Editing a minibinder against a bacterial toxin 50 domain

A lysine on one of the target's helices meets three acidic side chains of the starting design, a 63-residue minibinder. The target is a bacterial toxin 50 domain-containing protein from a Brevundimonas species. All structures and binding effects here are computed, and only experiments could confirm them.

Target sequence: MTAQAGRFGNAIARVTPGTAQRAQVIQQRTQQANLATHPEGWNRLNAAKQAVHSPGTNREGASILNESASKLFERHAGLGQTVAGTRGAPGFRERITEPGRVIGQVVDRAGNAQATDSAIVHYSRTGYHIVPSNPSGNPMFFPVP

Starting binder: MKEYIFAIYEKKGKYYVWVKDDEGNEAIQEYKKDEIEKAYSDLTQWRDYPEDIIEDYEEDKKQ

Here is the predicted structure of the unmutated complex.
């Protein structure tokens, strides 16, 4: 039994897995390199700050993250879109997104809540915390007419 | 609800986004001149989490 017909019948199904694995390896290396540039403490969760945005412990009126902050960090930190500052310098923040998945609720100053697939990673010397942000495709800069 | 004042301004060829609460705590973020659209975008987002911005800035300032 040197060959099975089913192997050749799966050629289309296998075109994607090897490419996806290589892309994931490259992404992980990029992520690790970027995270390595972060100052001491930045890559640890600040649980107290995160609690402000967590179900059950949140501050009144705060945006609520409905996913594990550490799992979102593990998946996306270092790979986000720079929102502010320079990576590794004070004030740096990055936007992360999980397209097609609601990860939290953005609450504006008027108390209006909006489901979102996006969040901002805030860094400081005491760690990171993740705050929901406007969903993908929302106007971000200016009120539209 | 707690009150905040927001501004964006230019000084010496750079842009700054600034927020202050009613207790005098504040935060400032500097942007390059070619980053003006990022500055406006950040200002819009700060309005959703001014407390986080101010707390992080004040904490980092204290070392």
């Amino acid at each position: 039994m040197t060959a099975q017909a089913g192997r050749f019948g799966n050629a289309i199904a296998r075109v994607t897995p090897g490419t996806a694995q290589r892309a994931q390896v490259i992404q992980q290396r990029t992520q690790q390199a970027n995270l390595a540039t972060h100052p001491e403490g930045w890559n640890r969760l600040n649980a107290a700050k995160q609690a402000v945005h967590s179900p059950g412990t949140n501050r009144e009126g705060a945006s609520i993250l409905n996913e594990s902050a550490s799992k979102l960090f593990e998946r996306h930190a270092g790979l986000g879109q720079t929102v502010a500052g320079t990576r590794g310098a004070p004030g740096f923040r990055e936007r992360i997104t999980e397209p097609g998945r609601v990860i939290g609720q953005v609450v504006d100053r008027a108390g209006n809540a909006q489901a979102t697939d996006s969040a901002i990673v805030h860094y400081s010397r005491t760690g990171y915390h993740i705050v929901p942000s406007n969903p993908s495709g929302n106007p971000m800069f200016f009120p539209v007419p | 609800m707690k009150e905040y004042i927001f501004a964006i301004y230019e000084k010496k060829g750079k842009y700054y986004v600034w927020v202050k609460d009613d207790e005098g705590n504040e935060a400032i973020q500097e942007y390059k001149k070619d980053e003006i659209e990022k500055a406006y975008s950040d200002l819009t987002q700060w309005r959703d989490y001014p407390e986080d911005i101010i707390e992080d800035y004040e904490e980092d300032k204290k070392q």

That lysine is K49, and its partners are E55, D56 and E59 on the binder's second helix. Binder Y49 and D52 meet target histidines, while D42 on the first helix pairs with target R93. Each mutant is built from and compared with the best design so far, called the parent.

The predicted binding change for D52L is a decrease. In the parent, D52 rests against target H53 and H129 and hydrogen-bonds to both. The mutant cannot be placed reliably, but leucine's side chain cannot form those bonds, which probably explains the loss.

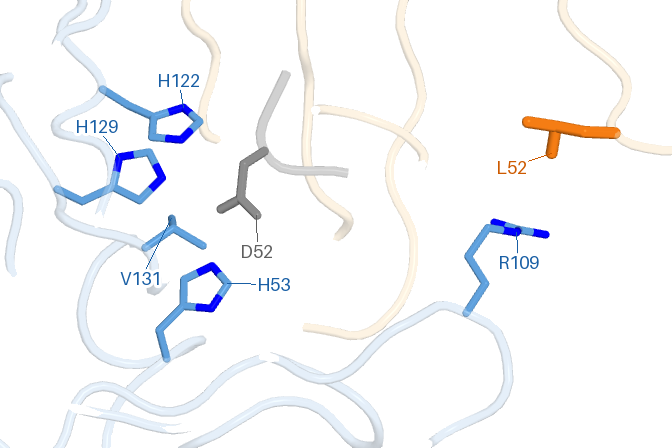
D52L overlaid on the parent's pose near target H53, H122 and H129, with the old side chain gray, the new one orange and target residues blue. Throughout, dashed lines are the polar contacts of just the one model drawn; only those that persist from model to model count as bonds in the text.

Consider R47E/D56E, which is expected to worsen binding. Binder R47, in the loop between the helices, only grazes target R109, whereas D56 forms a salt bridge with target K49 and lies against S124. The mutant's placement is uncertain, and either the reversed charge or the longer acid could be responsible.

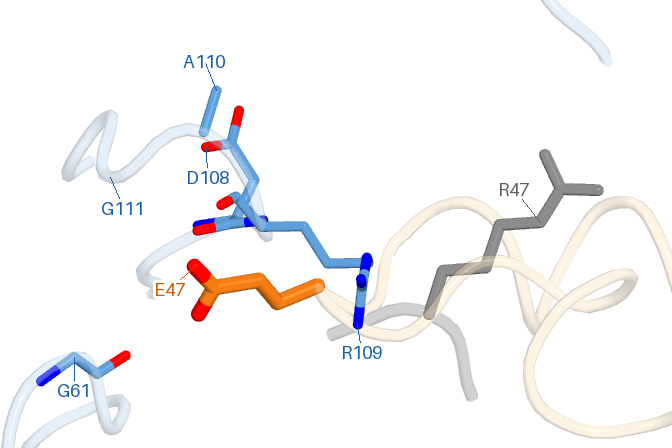
R47E overlaid on the parent's pose near target D108, R109 and A110.

Against the target, S41V/E59H is predicted to perform worse than the parent. Binder S41, on the first helix, brushes target M140. E59 pairs with target K49 and hydrogen-bonds to S124, T126 and, through backbone, R125. No dependable pose emerges, so losing that carboxylate is a plausible cause that cannot be separated from S41V.

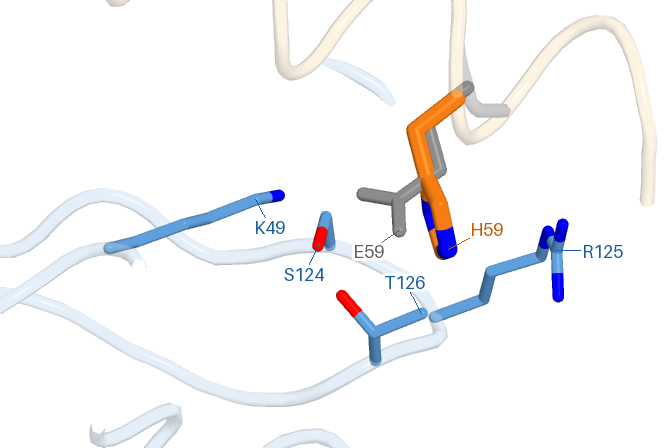
E59H overlaid on the parent's pose beside target K49, S124, R125 and T126.

The predicted affinity of Q45Y is a large improvement over the parent. On the first helix, glutamine only skims target V83, R95, I120 and M140. Tyrosine packs against target I120 and H122 and hydrogen-bonds to H122, suggesting that a ring with a polar tip suits this partly hydrophobic patch. Binder Y49 trades its contact with H122 for hydrogen bonds to target S63 and the P132 backbone. This mutant becomes the parent.

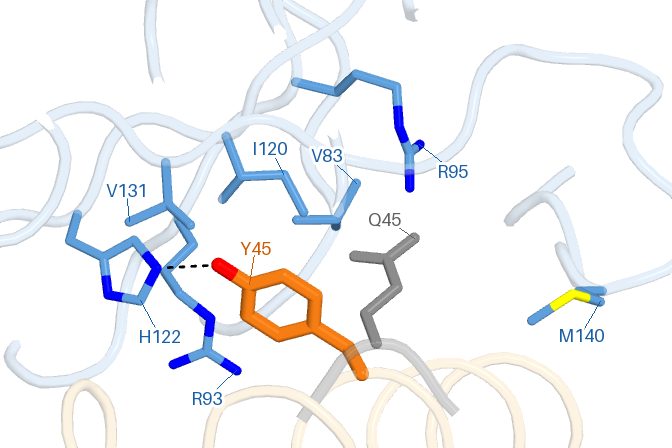
Q45Y among target V83, R95, I120, H122 and M140.

In the calculations, T44F/R47I/D48E/K62W weakens binding. The original residues make only glancing contacts. Now F44 lies on target V144 and P145, and E48 touches target D108 and hydrogen-bonds to the R109 backbone, while I47 stays marginal and W62 finds no steady partner. These contacts do not explain the decline, and the edits are dropped.

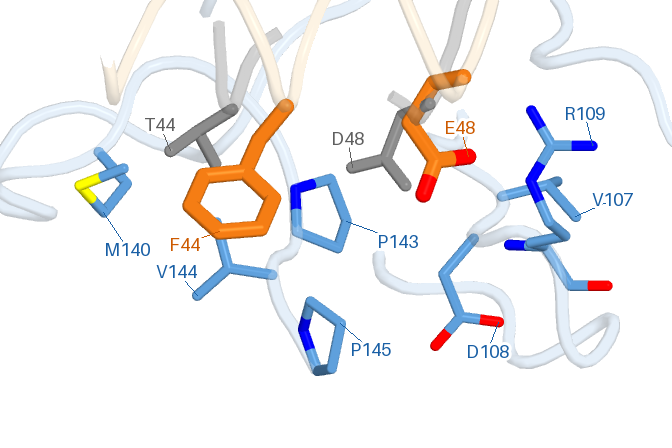
D48E and T44F with target D108, R109, V144 and P145.

The binder bearing S41F/Y45F/W46Y/R47G is modelled to engage the target far less tightly than the parent does. There, S41 hydrogen-bonds to the target's F142 backbone and Y45 to its H122, while W46 and R47 hardly reach the target. Both phenylalanines remove a hydroxyl, but with no reliable pose and several edits together, the cause stays open.

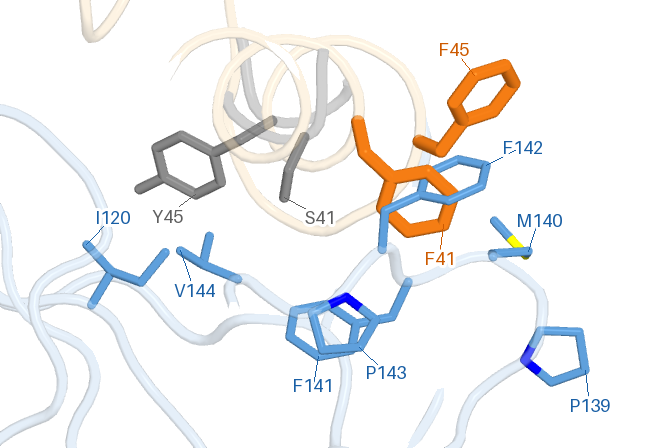
S41F and Y45F overlaid on the parent's pose near target I120, M140, F141 and F142.

For R47G alone, the computed change in binding is a large decrease, so this edit could account for the previous result. The arginine's faint contact with target R109 does not explain it, and the mutant has no trustworthy pose. Glycine may make the loop too flexible to position the helices.

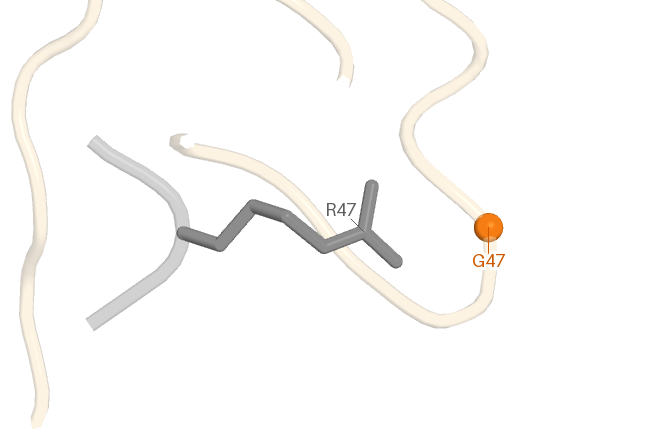
R47G overlaid on the parent's pose, with no target residue close enough to draw.

Take W46M/E59D, which is expected to improve binding. Methionine grazes target R93 as tryptophan did, and D59 keeps the glutamate's contacts with target K49, S124, R125 and T126. Binder R47 gains a backbone hydrogen bond with target R109, but the contacts do not show which edit helps. Both are carried forward.

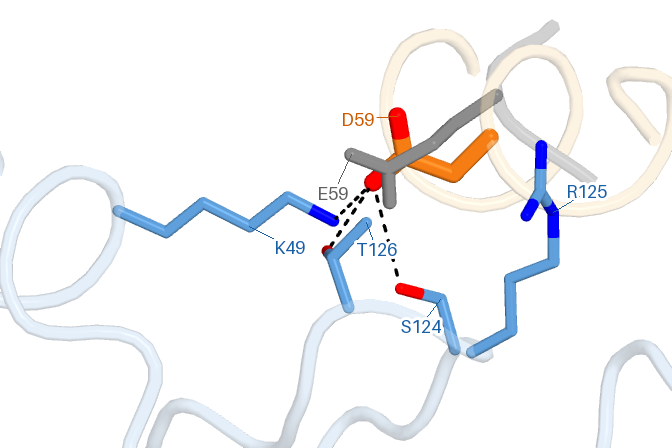
E59D beside target K49, S124, R125 and T126.

Against the target, E35Q/S41Y/D48E/P50A is predicted to perform far better than the parent. Where E35 had no steady partner, Q35 on the first helix lies on target V83 and A84 and hydrogen-bonds to the G85 backbone. Position 41 gives up bonds to the target backbone from M140 to F142 and settles against N134. On the second helix, E48 exchanges a faint touch on target R109 for packing on A62 and hydrogen bonds to S63, while A50 loses proline's contact with R109.

The pose also shifts, bringing binder Y4 onto target R109, parting binder D42 from target R93, and taking binder Y45 off target I120 and H122. No single edit can claim the gain, and all four enter the new parent.

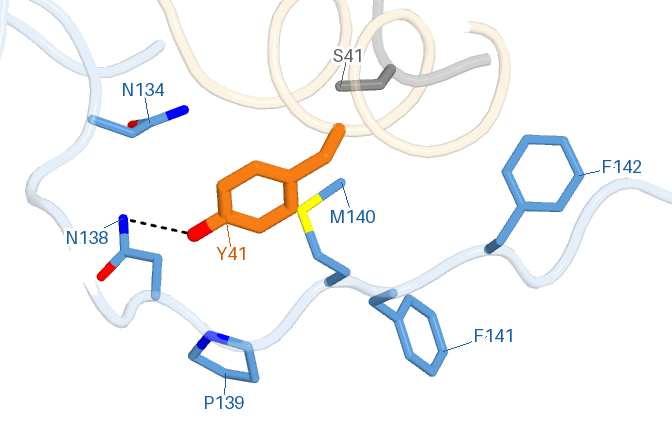
S41Y with target N134, M140, F141 and F142.

The computed affinity of D59E is a decline from the parent. Both acids make the same contacts with target K49 and the S124 to T126 loop, but elsewhere binder D42 loses a salt bridge with target R95. The shorter aspartate may seat the binder better, and it stays.

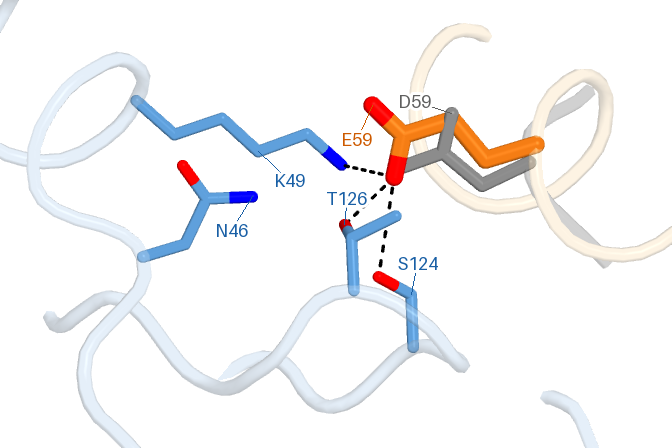
D59E beside target N46, K49, S124 and T126.

In the calculations, L43F greatly weakens binding. Leucine, on the first helix, makes a backbone hydrogen bond with target R109, whereas phenylalanine has no lasting target contact. The pose shifts and binder Y4 also loses R109, perhaps because the bulkier ring disturbs the binder's own packing.

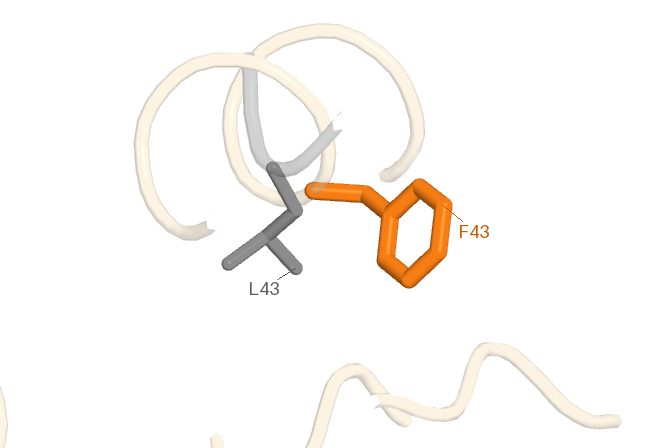
L43F with the parent overlaid on the mutant's pose and no target residue close enough to draw.

The binder bearing D42L is predicted to hold the target far less tightly than the parent does. Aspartate forms a salt bridge with target R95 and a hydrogen bond with N134. Leucine keeps neither, and binder Y4 again leaves target R109. This polar spot appears to need the carboxylate.

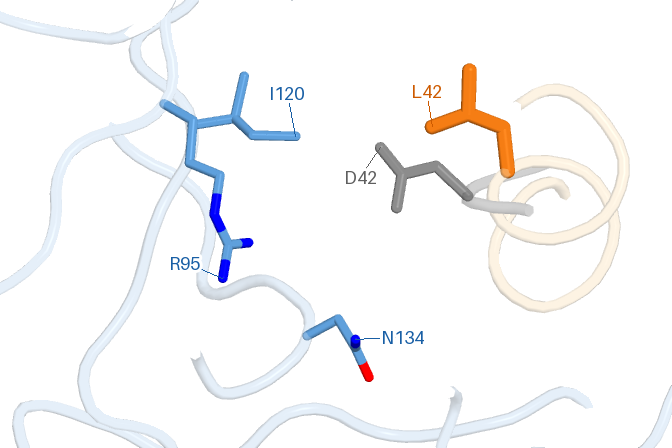
D42L with target R95, I120 and N134.

For D56T, the predicted binding change is essentially none. Threonine still touches target S124 but loses aspartate's salt bridge with K49 and hydrogen bond to H122. New contacts, such as a hydrogen bond from binder K32 to target T86, may compensate. The parent keeps D56.

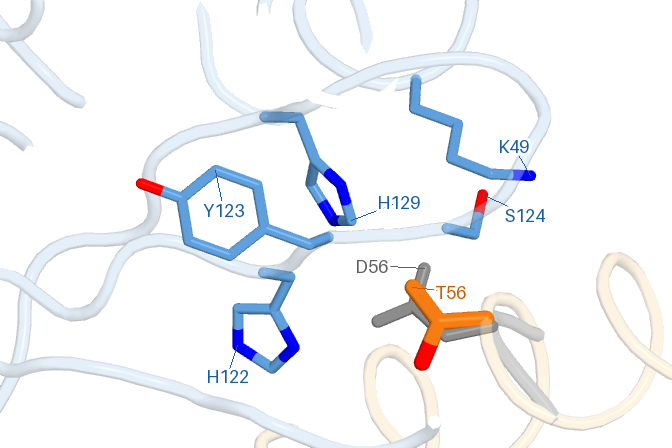
D56T beside target K49, H122 and S124.

Consider E51Q, which is expected to leave binding about the same. On the second helix, glutamate's salt bridge with target R59 becomes a hydrogen bond from glutamine, suggesting that a neutral polar partner is enough here. The parent is retained.

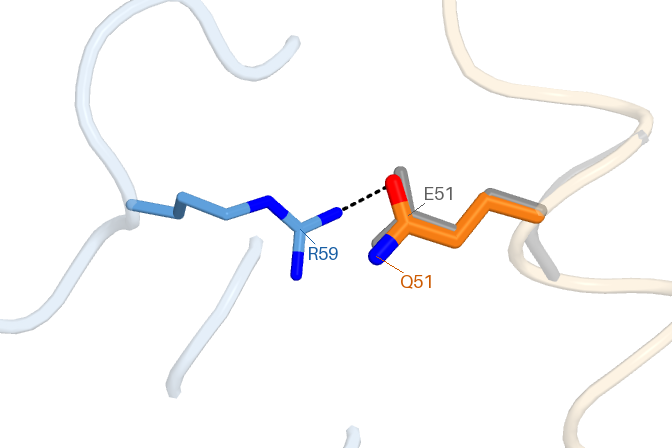
E51Q with target R59.

Against the target, I36A/E48G is modelled to perform far worse than the parent. Neither residue at position 36, on the first helix, has a steady target contact, while G48 loses glutamate's hold on target A62 and S63. That loss is a likely contributor, though alanine could also loosen the binder's packing and glycine could weaken its second helix.

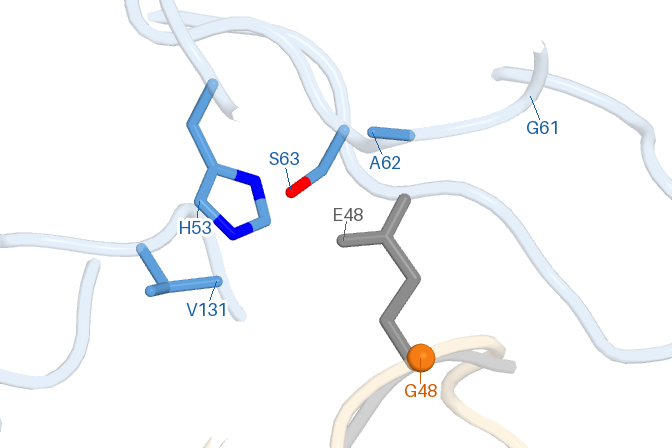
E48G near target G61, A62 and S63.

The predicted affinity of Q29S/Q63M is a steep decline from the parent. Q29, on the third strand, lies against target G91 and hydrogen-bonds to its backbone, and the shorter serine does neither. At the binder's end, M63 reaches target R125 where glutamine had no steady partner. The pose shifts, and binder Y31 loses its hydrogen bond to target R93. Lost reach at position 29 may be the cause, but neither edit is tested alone.

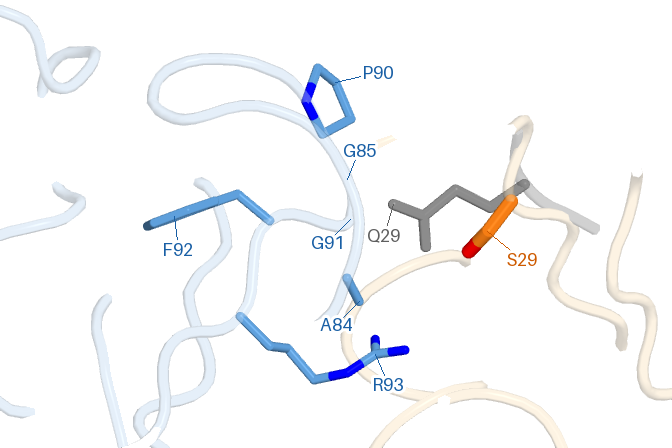
Q29S near target A84, G91 and R93.

The best design overall is E35Q/S41Y/Q45Y/W46M/D48E/P50A/E59D, predicted to bind far better than the start through a confidently modelled interface.

Final binder: MKEYIFAIYEKKGKYYVWVKDDEGNEAIQEYKKDQIEKAYYDLTYMREYAEDIIEDYEDDKKQ

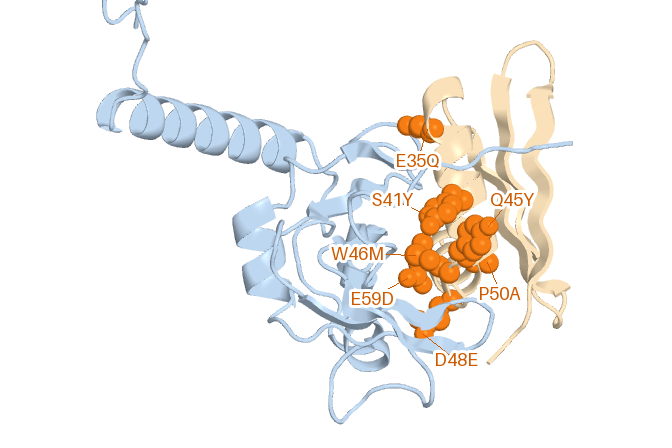
The final complex, with the target pale blue, the binder pale orange and side chains that differ from the start as orange spheres.

For this target, the predictions favor an acidic second helix: binder D52 at target H53 and H129, aspartate over glutamate at binder position 59 beside target K49, and probably binder E48 at target S63. Binder positions 51 and 56 each tolerate the neutral polar residue tried. On the first helix, the predictions favor D42 facing target R95 and N134.

Tyrosine at binder position 45 brings a large predicted gain, although in the final pose it is binder Y49 that covers target I120 and H122. Glutamines at binder positions 29 and 35 reach the target's backbone, with support only from combined edits. The predictions argue against leucine at binder positions 42 and 52, phenylalanine at 43 and glycine at 47, the last two probably because they disturb the shape that presents the other side chains.